The target is a putative endoribonuclease L-PSP from Lactobacillales: MTNKMINSAQAPATVGPYSHSVLAGNTLYISGQLGLDPQSGEMKTTVEEQAKQAFINLGSILKEVEMTYDNVVKTTVFLQHMSDFSKINEIYGNYFSEVLPARSCVEVAKLPKDGLFEIEAVAVKG

The starting design is a 66-residue minibinder: DEEKEKLHKELDIQFLEFMKKMKAALDAVKDSGLSEEEKKELKRELQRLTNAYIRSDIEASKIIDQ

Folding the sequences together gives this model.
Amino acid sequence: MTNKMINSAQAPATVGPYSHSVLAGNTLYISGQLGLDPQSGEMKTTVEEQAKQAFINLGSILKEVEMTYDNVVKTTVFLQHMSDFSKINEIYGNYFSEVLPARSCVEVAKLPKDGLFEIEAVAVKG
Amino acid sequence: DEEKEKLHKELDIQFLEFMKKMKAALDAVKDSGLSEEEKKELKRELQRLTNAYIRSDIEASKIIDQ
């Protein structure tokens, strides 16, 4: 079994020593996605728009390995402000409905690029 | 070959456009005067449509590579 780096041209370019994701067998480990526009590289303004964009970026990466949002089994949500939790829950629920992923949600001291929202995920084929 | 690469690029453009339109549709549902029950059902259908589009994009990509 060989681990494969999986990157998507439709997600924001990586800016450091990491891949968008790594496929290990049937399991995809996906790097934290920020609300960066994949074409301009600019961060969306509000936490709502950042979350919506981060989910689009997640979808782009899933597609590279023939997965959809239904393959996601675990998420970790990082918030700059826990007071945004309700807003984030609403947007999050637009992408997961049948079998909801296991989830942690935490408030952090700081996110890269002064982000307000970041999501990492684990997805499984099958 | 060069033609297959052009078709893959077109699929990728259409995918991002679809995702932008789906985001706009979800925003419209949120901002609508529909009941909470109707909004919930539409969101589920839009999520199903998104996953179906992704699966169709994957199948189109396989056809291009044949």

Two binder helices lie across the site. Target I56, Y69 and Y95 offer nonpolar surface, surrounded by polar and charged residues in helices (K52, S60, K63, D70, E90, N94) and loops (Q10, E66, S97, E98). Every structure and outcome here comes from prediction, and none from measurement. Each mutant is made from the running best and compared with it.

## Mutant 1: L26F, Q47N

Binder L26, in helix 1, rests on target N94. Q47, in helix 2, packs against target Y95 and hydrogen-bonds to its backbone and to S97. Computed binding goes up, and both edits are kept. F26 still meets N94, while N47 bonds to S97 and the backbones of both N94 and Y95. Binder K43 also shifts from target E90 to N94. Either the larger ring or the added hydrogen bonds could be responsible.

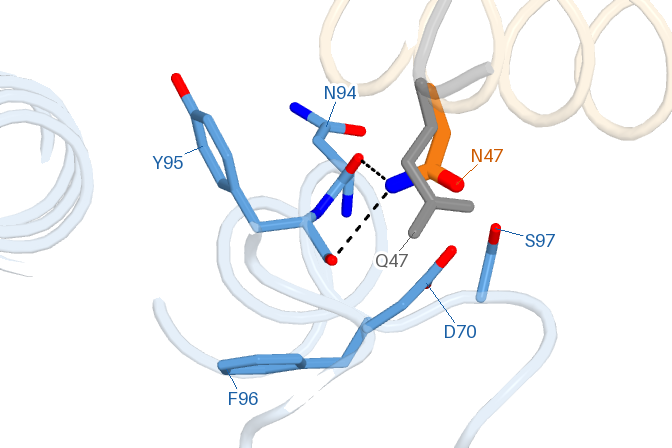
Q47N beside target N94, Y95 and S97, with the old side chain gray, the new one orange and target residues blue. The close-ups each come from a single predicted structure, whose polar contacts are dashed; the description keeps to bonds found in a majority of the models.

## Mutant 2: F15W, K43I

Binder F15, in helix 1, lies against target S60 and K63, and K43, in helix 2, hydrogen-bonds to target N94. Computed binding is about unchanged, so the running best stays. W15 adds contacts with target Q10 and G59 and a hydrogen bond to S60, while I43 only packs against N94. Gains and losses may cancel.

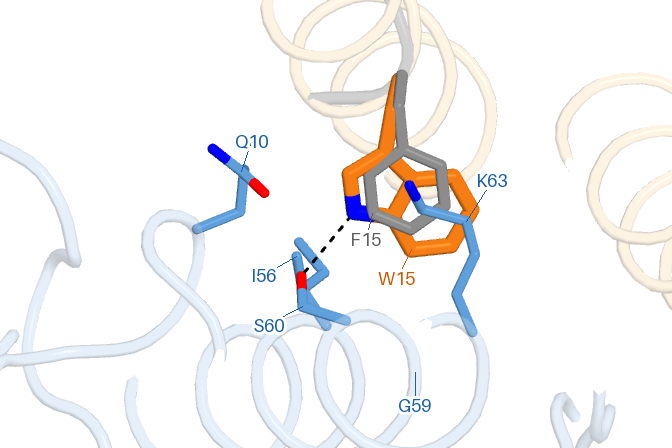
F15W with target Q10, G59, S60 and K63.

## Mutant 3: D12S, F15W

Binder D12, in helix 1, hydrogen-bonds to target Q10 and forms a salt bridge with K63, which binder F15 touches along with S60. The pair is predicted to impair binding and is dropped. W15 makes the same contacts as in mutant 2, and S12 holds Q10 but gives up the salt bridge, a plausible cost in this setting.

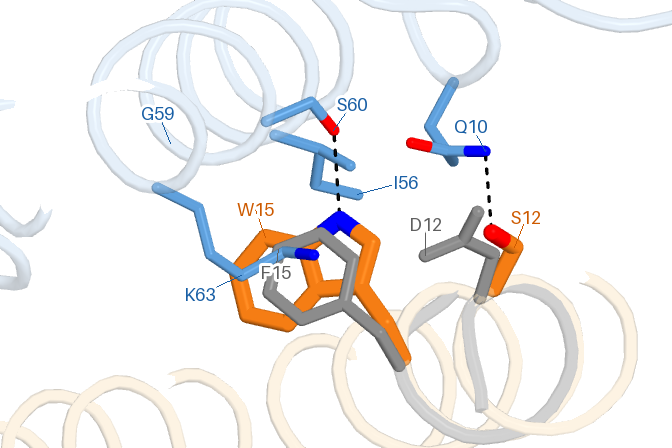
D12S and F15W near target Q10, S60 and K63.

## Mutant 4: M19I, F26V

In helix 1, binder M19 sits on target I56 and Y69, and F26 on target N94. Computed binding goes down sharply, and neither edit is kept. No reliable pose emerges, so there are no new contacts to read. Both replacements are shorter and beta-branched, which may cost reach and helix stability.

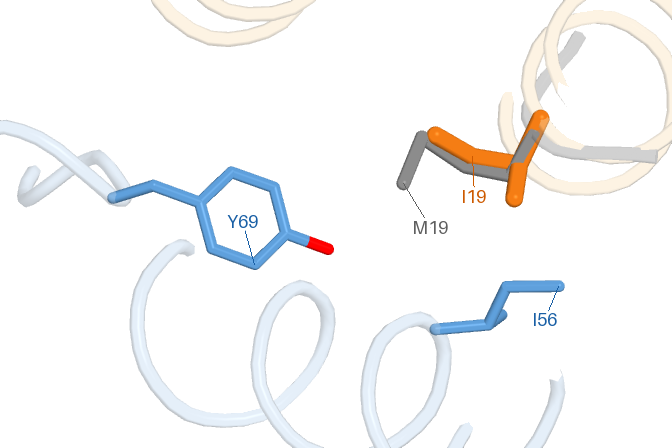
M19I beside target I56 and Y69.

## Mutant 5: F15W, K23N

Binder F15 contacts target S60 and K63. K23, further along helix 1, pairs with target E49 and lies against K52. These edits are predicted to improve binding and enter the running best. W15 adds target G59 and a hydrogen bond to S60, and N23 hydrogen-bonds to target Y95, which binder M19 now reaches too. Since the earlier F15W mutants bring no gain, K23N may be the difference, perhaps by removing a positive charge next to K52.

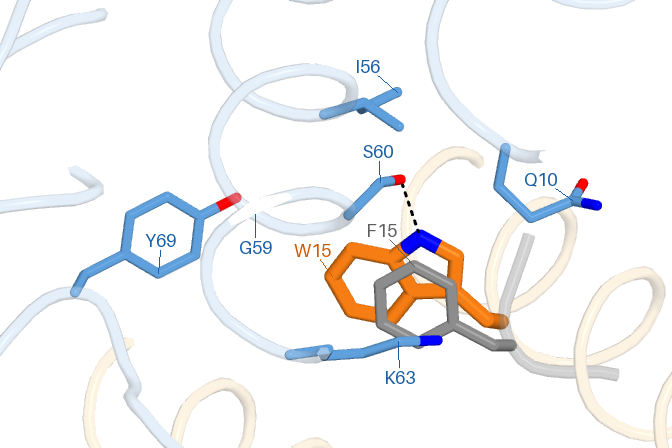
F15W among target I56, G59, S60 and K63.

## Mutant 6: W15R, K43R, I58M

Binder W15 covers target G59, S60 and K63. In helix 2, K43 pairs with target E90 and I58 touches target E66. The combination is predicted to be very harmful and is discarded. R15 retains the S60 hydrogen bond but brings positive charge close to K63, so repulsion is a likely contributor. R43 loses E90 and only grazes target N94, while M58 adds target M67.

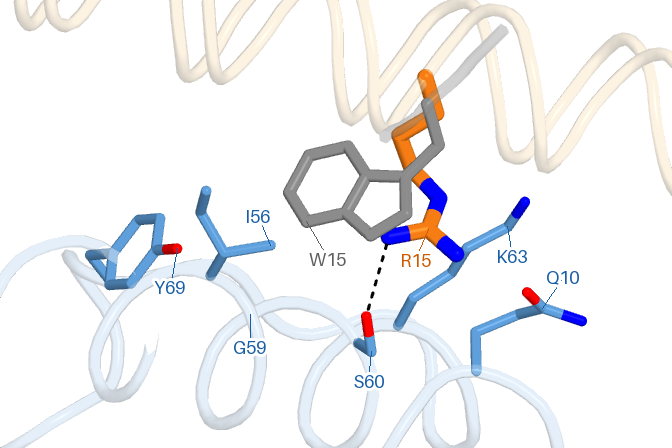
W15R facing target G59, S60 and K63.

## Mutant 7: D12S, K30H, K43I

Binder D12 hydrogen-bonds to target Q10. K30, in helix 1, leans on target E90, the salt-bridge partner of binder K43. Computed binding goes up, and all three edits carry forward. H30 keeps E90 and adds a hydrogen bond to target N94, a possible source of the gain. S12 simply rests on Q10, and I43 skims target G93 and N94. Unlike in mutant 3, D12 has no K63 salt bridge to lose, which may make serine easier to accept.

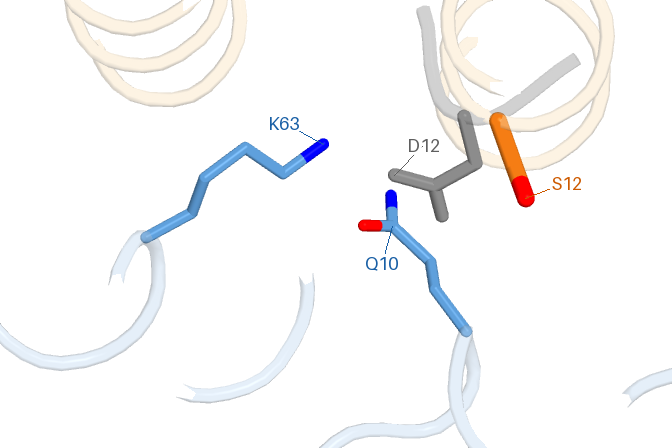
D12S with target Q10 and K63.

## Mutant 8: S12H, D57A

Binder S12 touches target Q10, and D57, in helix 2, forms a salt bridge with target K63. The edits are predicted to impair binding severely and are left behind. The binder cannot be placed with confidence. Alanine cannot pair with K63, and histidine may crowd the Q10 loop, but either explanation is conjecture.

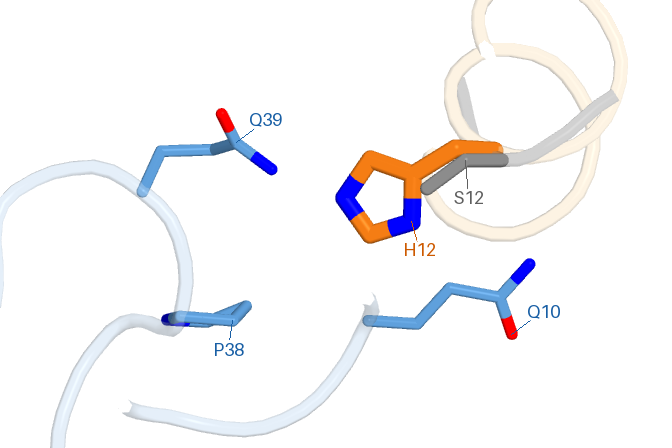
S12H laid onto the earlier design's pose, near target Q10, P38 and Q39.

## Mutant 9: N23F, F26H, R44K

Binder N23 touches target K52 and hydrogen-bonds to Y95, F26 rests on target N94, and R44, in helix 2, pairs with target E98. Computed binding goes down, so the running best stands. F23 reaches target I56 but loses the Y95 bond, and K44 touches E98 without a salt bridge. These losses may outweigh the new hydrogen bond from H26 to N94.

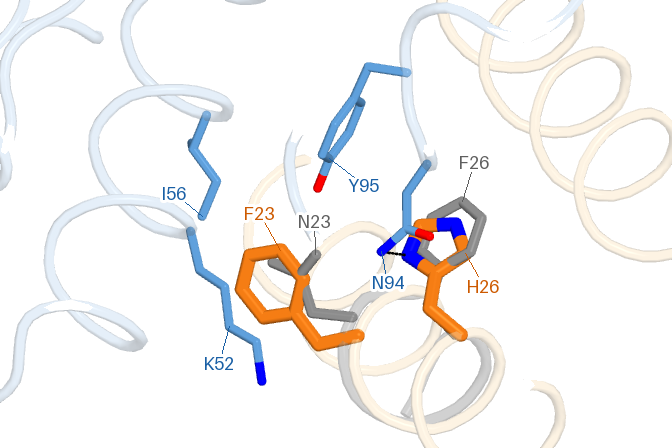
N23F and F26H with target K52, I56, N94 and Y95.

## Mutant 10: W15Q, T50F

Binder W15 now lies over target I56, G59 and K63 and bonds to S60. T50, in helix 2, contacts target Y69. This mutant is predicted to be very harmful and is set aside. Q15 makes only a hydrogen bond to K63. F50 adds target Y95, but binder M19 loses it. The missing indole surface, or crowding by the new ring, could explain the drop.

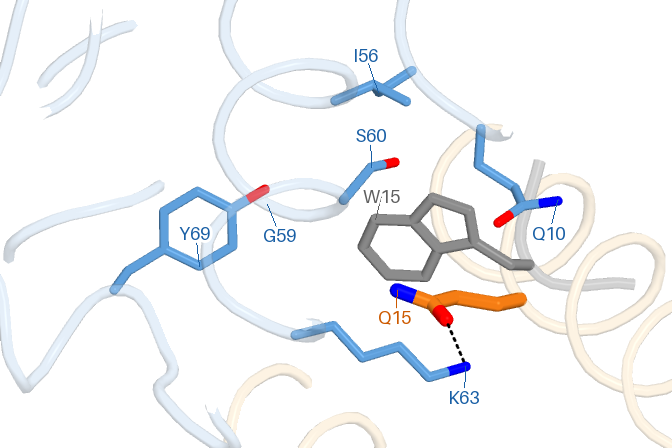
W15Q beside target I56, G59, S60 and K63.

## Mutant 11: W15F, F26L, H30D

Binder W15 occupies the same patch, F26 meets target N94, and H30 spans target E90 and N94. Computed binding goes down steeply, and the edits are dropped. F15 touches target S60 and K63 with no hydrogen bond, L26 stays on N94, and D30 puts a negative charge near E90. Smaller packing surfaces and repulsion probably both contribute.

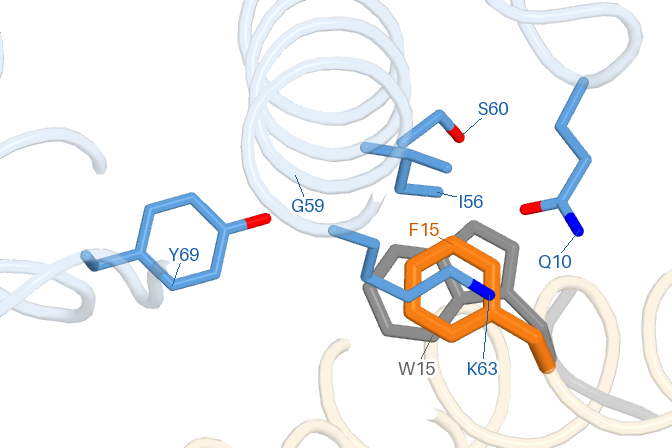
W15F with target I56, G59, S60 and K63.

## Mutant 12: N51F, I54V, K62N

All three positions lie in binder helix 2. N51 touches target T68 and hydrogen-bonds to D70, I54 fits against target K63, T68 and Y69, and K62 pairs with target E66. The set is predicted to be harmful and is not kept. F51 contacts Y69 and D70 without the hydrogen bond, V54 falls short of Y69, and N62 trades the salt bridge for a hydrogen bond. Any of these losses could matter.

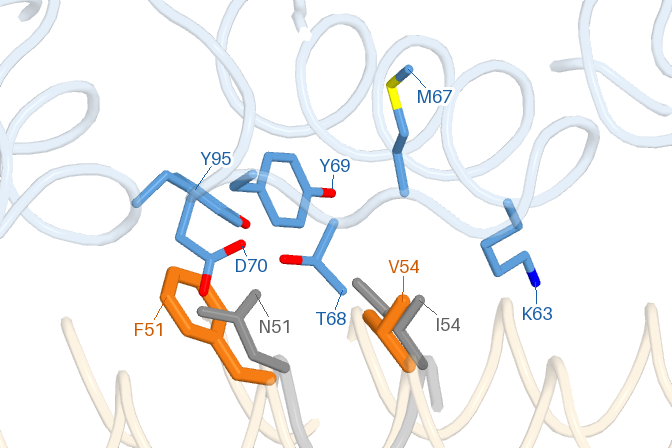
N51F and I54V near target K63, T68, Y69 and D70.

## Mutant 13: D27W, R48N

Binder D27, in helix 1, forms a salt bridge with target K52, as R48, in helix 2, does with target E98. Replacing them is predicted to impair binding greatly, so both stay. No dependable pose is found, but neither new side chain is charged, and losing both ion pairs is a reasonable explanation.

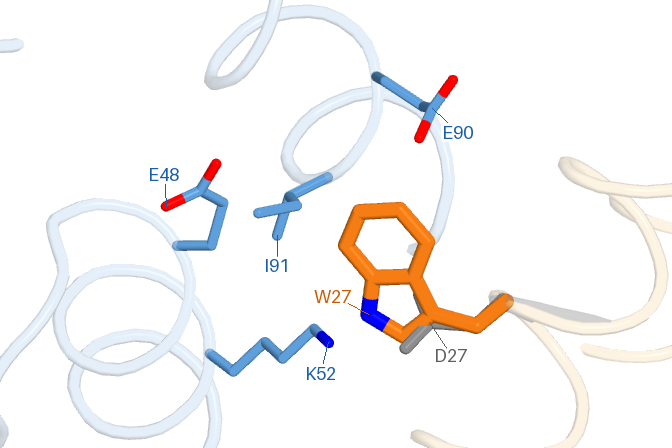
D27W laid onto the earlier design's pose, near target K52 and E90.

## Mutant 14: K20N, N47L

Binder K20, in helix 1, has no consistent partner on the target. N47 hydrogen-bonds to target S97 and the backbones of N94 and Y95. The pair is predicted to be helpful and joins the running best. N20 only brushes target I56, whereas L47 nestles among target Y69, Y95, S97 and E98. Binder F26 also gains Y95. Nonpolar packing beside the tyrosines may be worth more than hydrogen bonds that must compete with water.

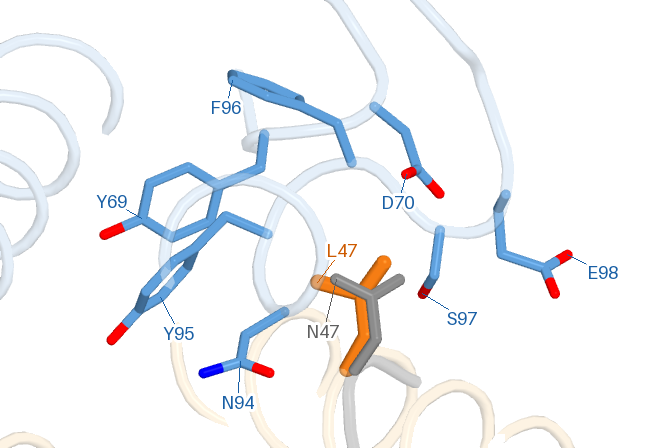
N47L among target Y69, Y95, S97 and E98.

## Mutant 15: H30Y, I58E

Binder H30 rests on target E90 and bonds to N94, and I58 lies against target K63 and E66. Computed binding goes down a long way, and neither edit is retained. Y30 hydrogen-bonds to E90 in place of N94, and E58 keeps the same neighbours. The lost N94 bond or an acid beside E66 may hurt, though the contacts do not clearly explain so large a fall.

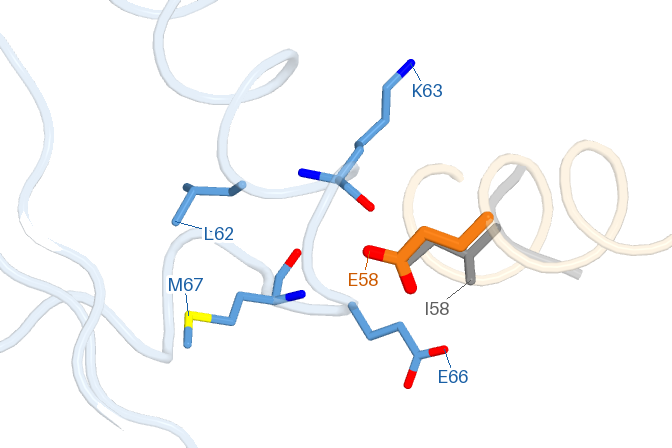
I58E beside target K63 and E66.

## Mutant 16: S12T, F26L

Binder S12 now hydrogen-bonds to target Q10, and F26 covers target N94 and Y95. The edits are predicted to be very harmful and are discarded. T12 preserves the Q10 contacts, but L26 misses Y95, and binder R44 loses its hold on target S97. The loss of the aromatic ring is the likelier cause, although F26L is not tested alone.

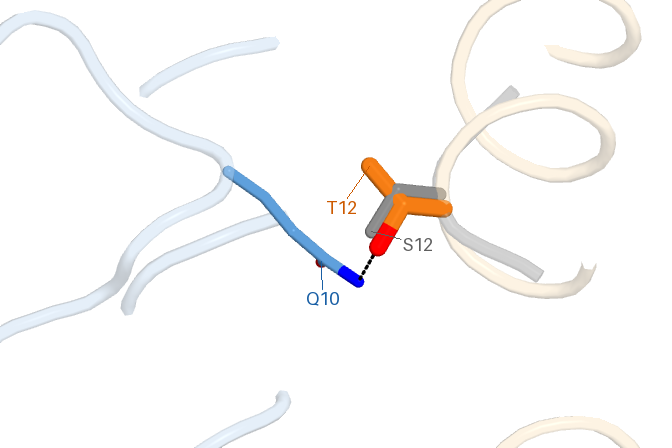
S12T next to target Q10.

## What the target wants

The best design overall is mutant 14, with a confidently modelled interface and computed binding far above the start: DEEKEKLHKELSIQWLEFMNKMNAAFDAVHDSGLSEEEKKELIRELLRLTNAYIRSDIEASKIIDQ

It carries D12S, F15W, K20N, K23N, L26F, K30H, K43I and Q47L.

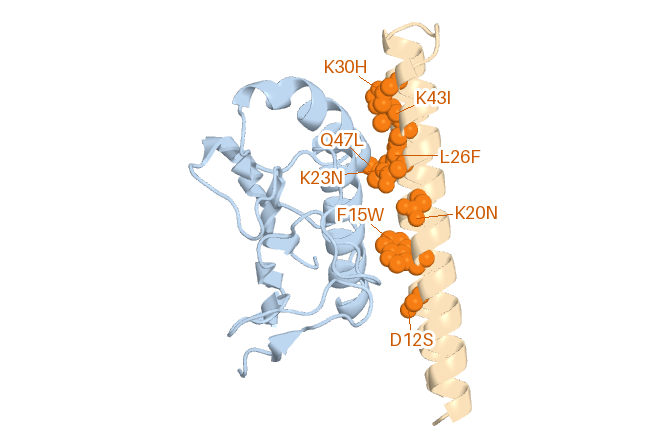
The final complex, with the target pale blue, the binder pale orange and side chains that differ from the start as orange spheres.

Because every mutant combines edits, preferences at single positions are inferences. The predictions favor a nonpolar centre, with binder M19, L47 and I54 covering the surface formed by target I56, Y69 and Y95. They also favor flanking aromatics: tryptophan at 15, which packs near target G59 and bonds to S60, and phenylalanine at 26, over target N94 and Y95.

Around this centre, they favor hydrogen bonds from binder N23, H30 and N51 to target Y95, N94 and D70, respectively. Charges are best kept complementary: binder D27 with target K52, D57 with K63, R44 and R48 with E98, and K62 with E66. Binder positions 20 and 43 appear to need no charge.

The predictions argue against smaller side chains at 15, 19, 26 and 54, against removing those salt bridges, and against placing like charges together, as with arginine at 15 near target K63 or an acid at 30 or 58 near target E90 or E66.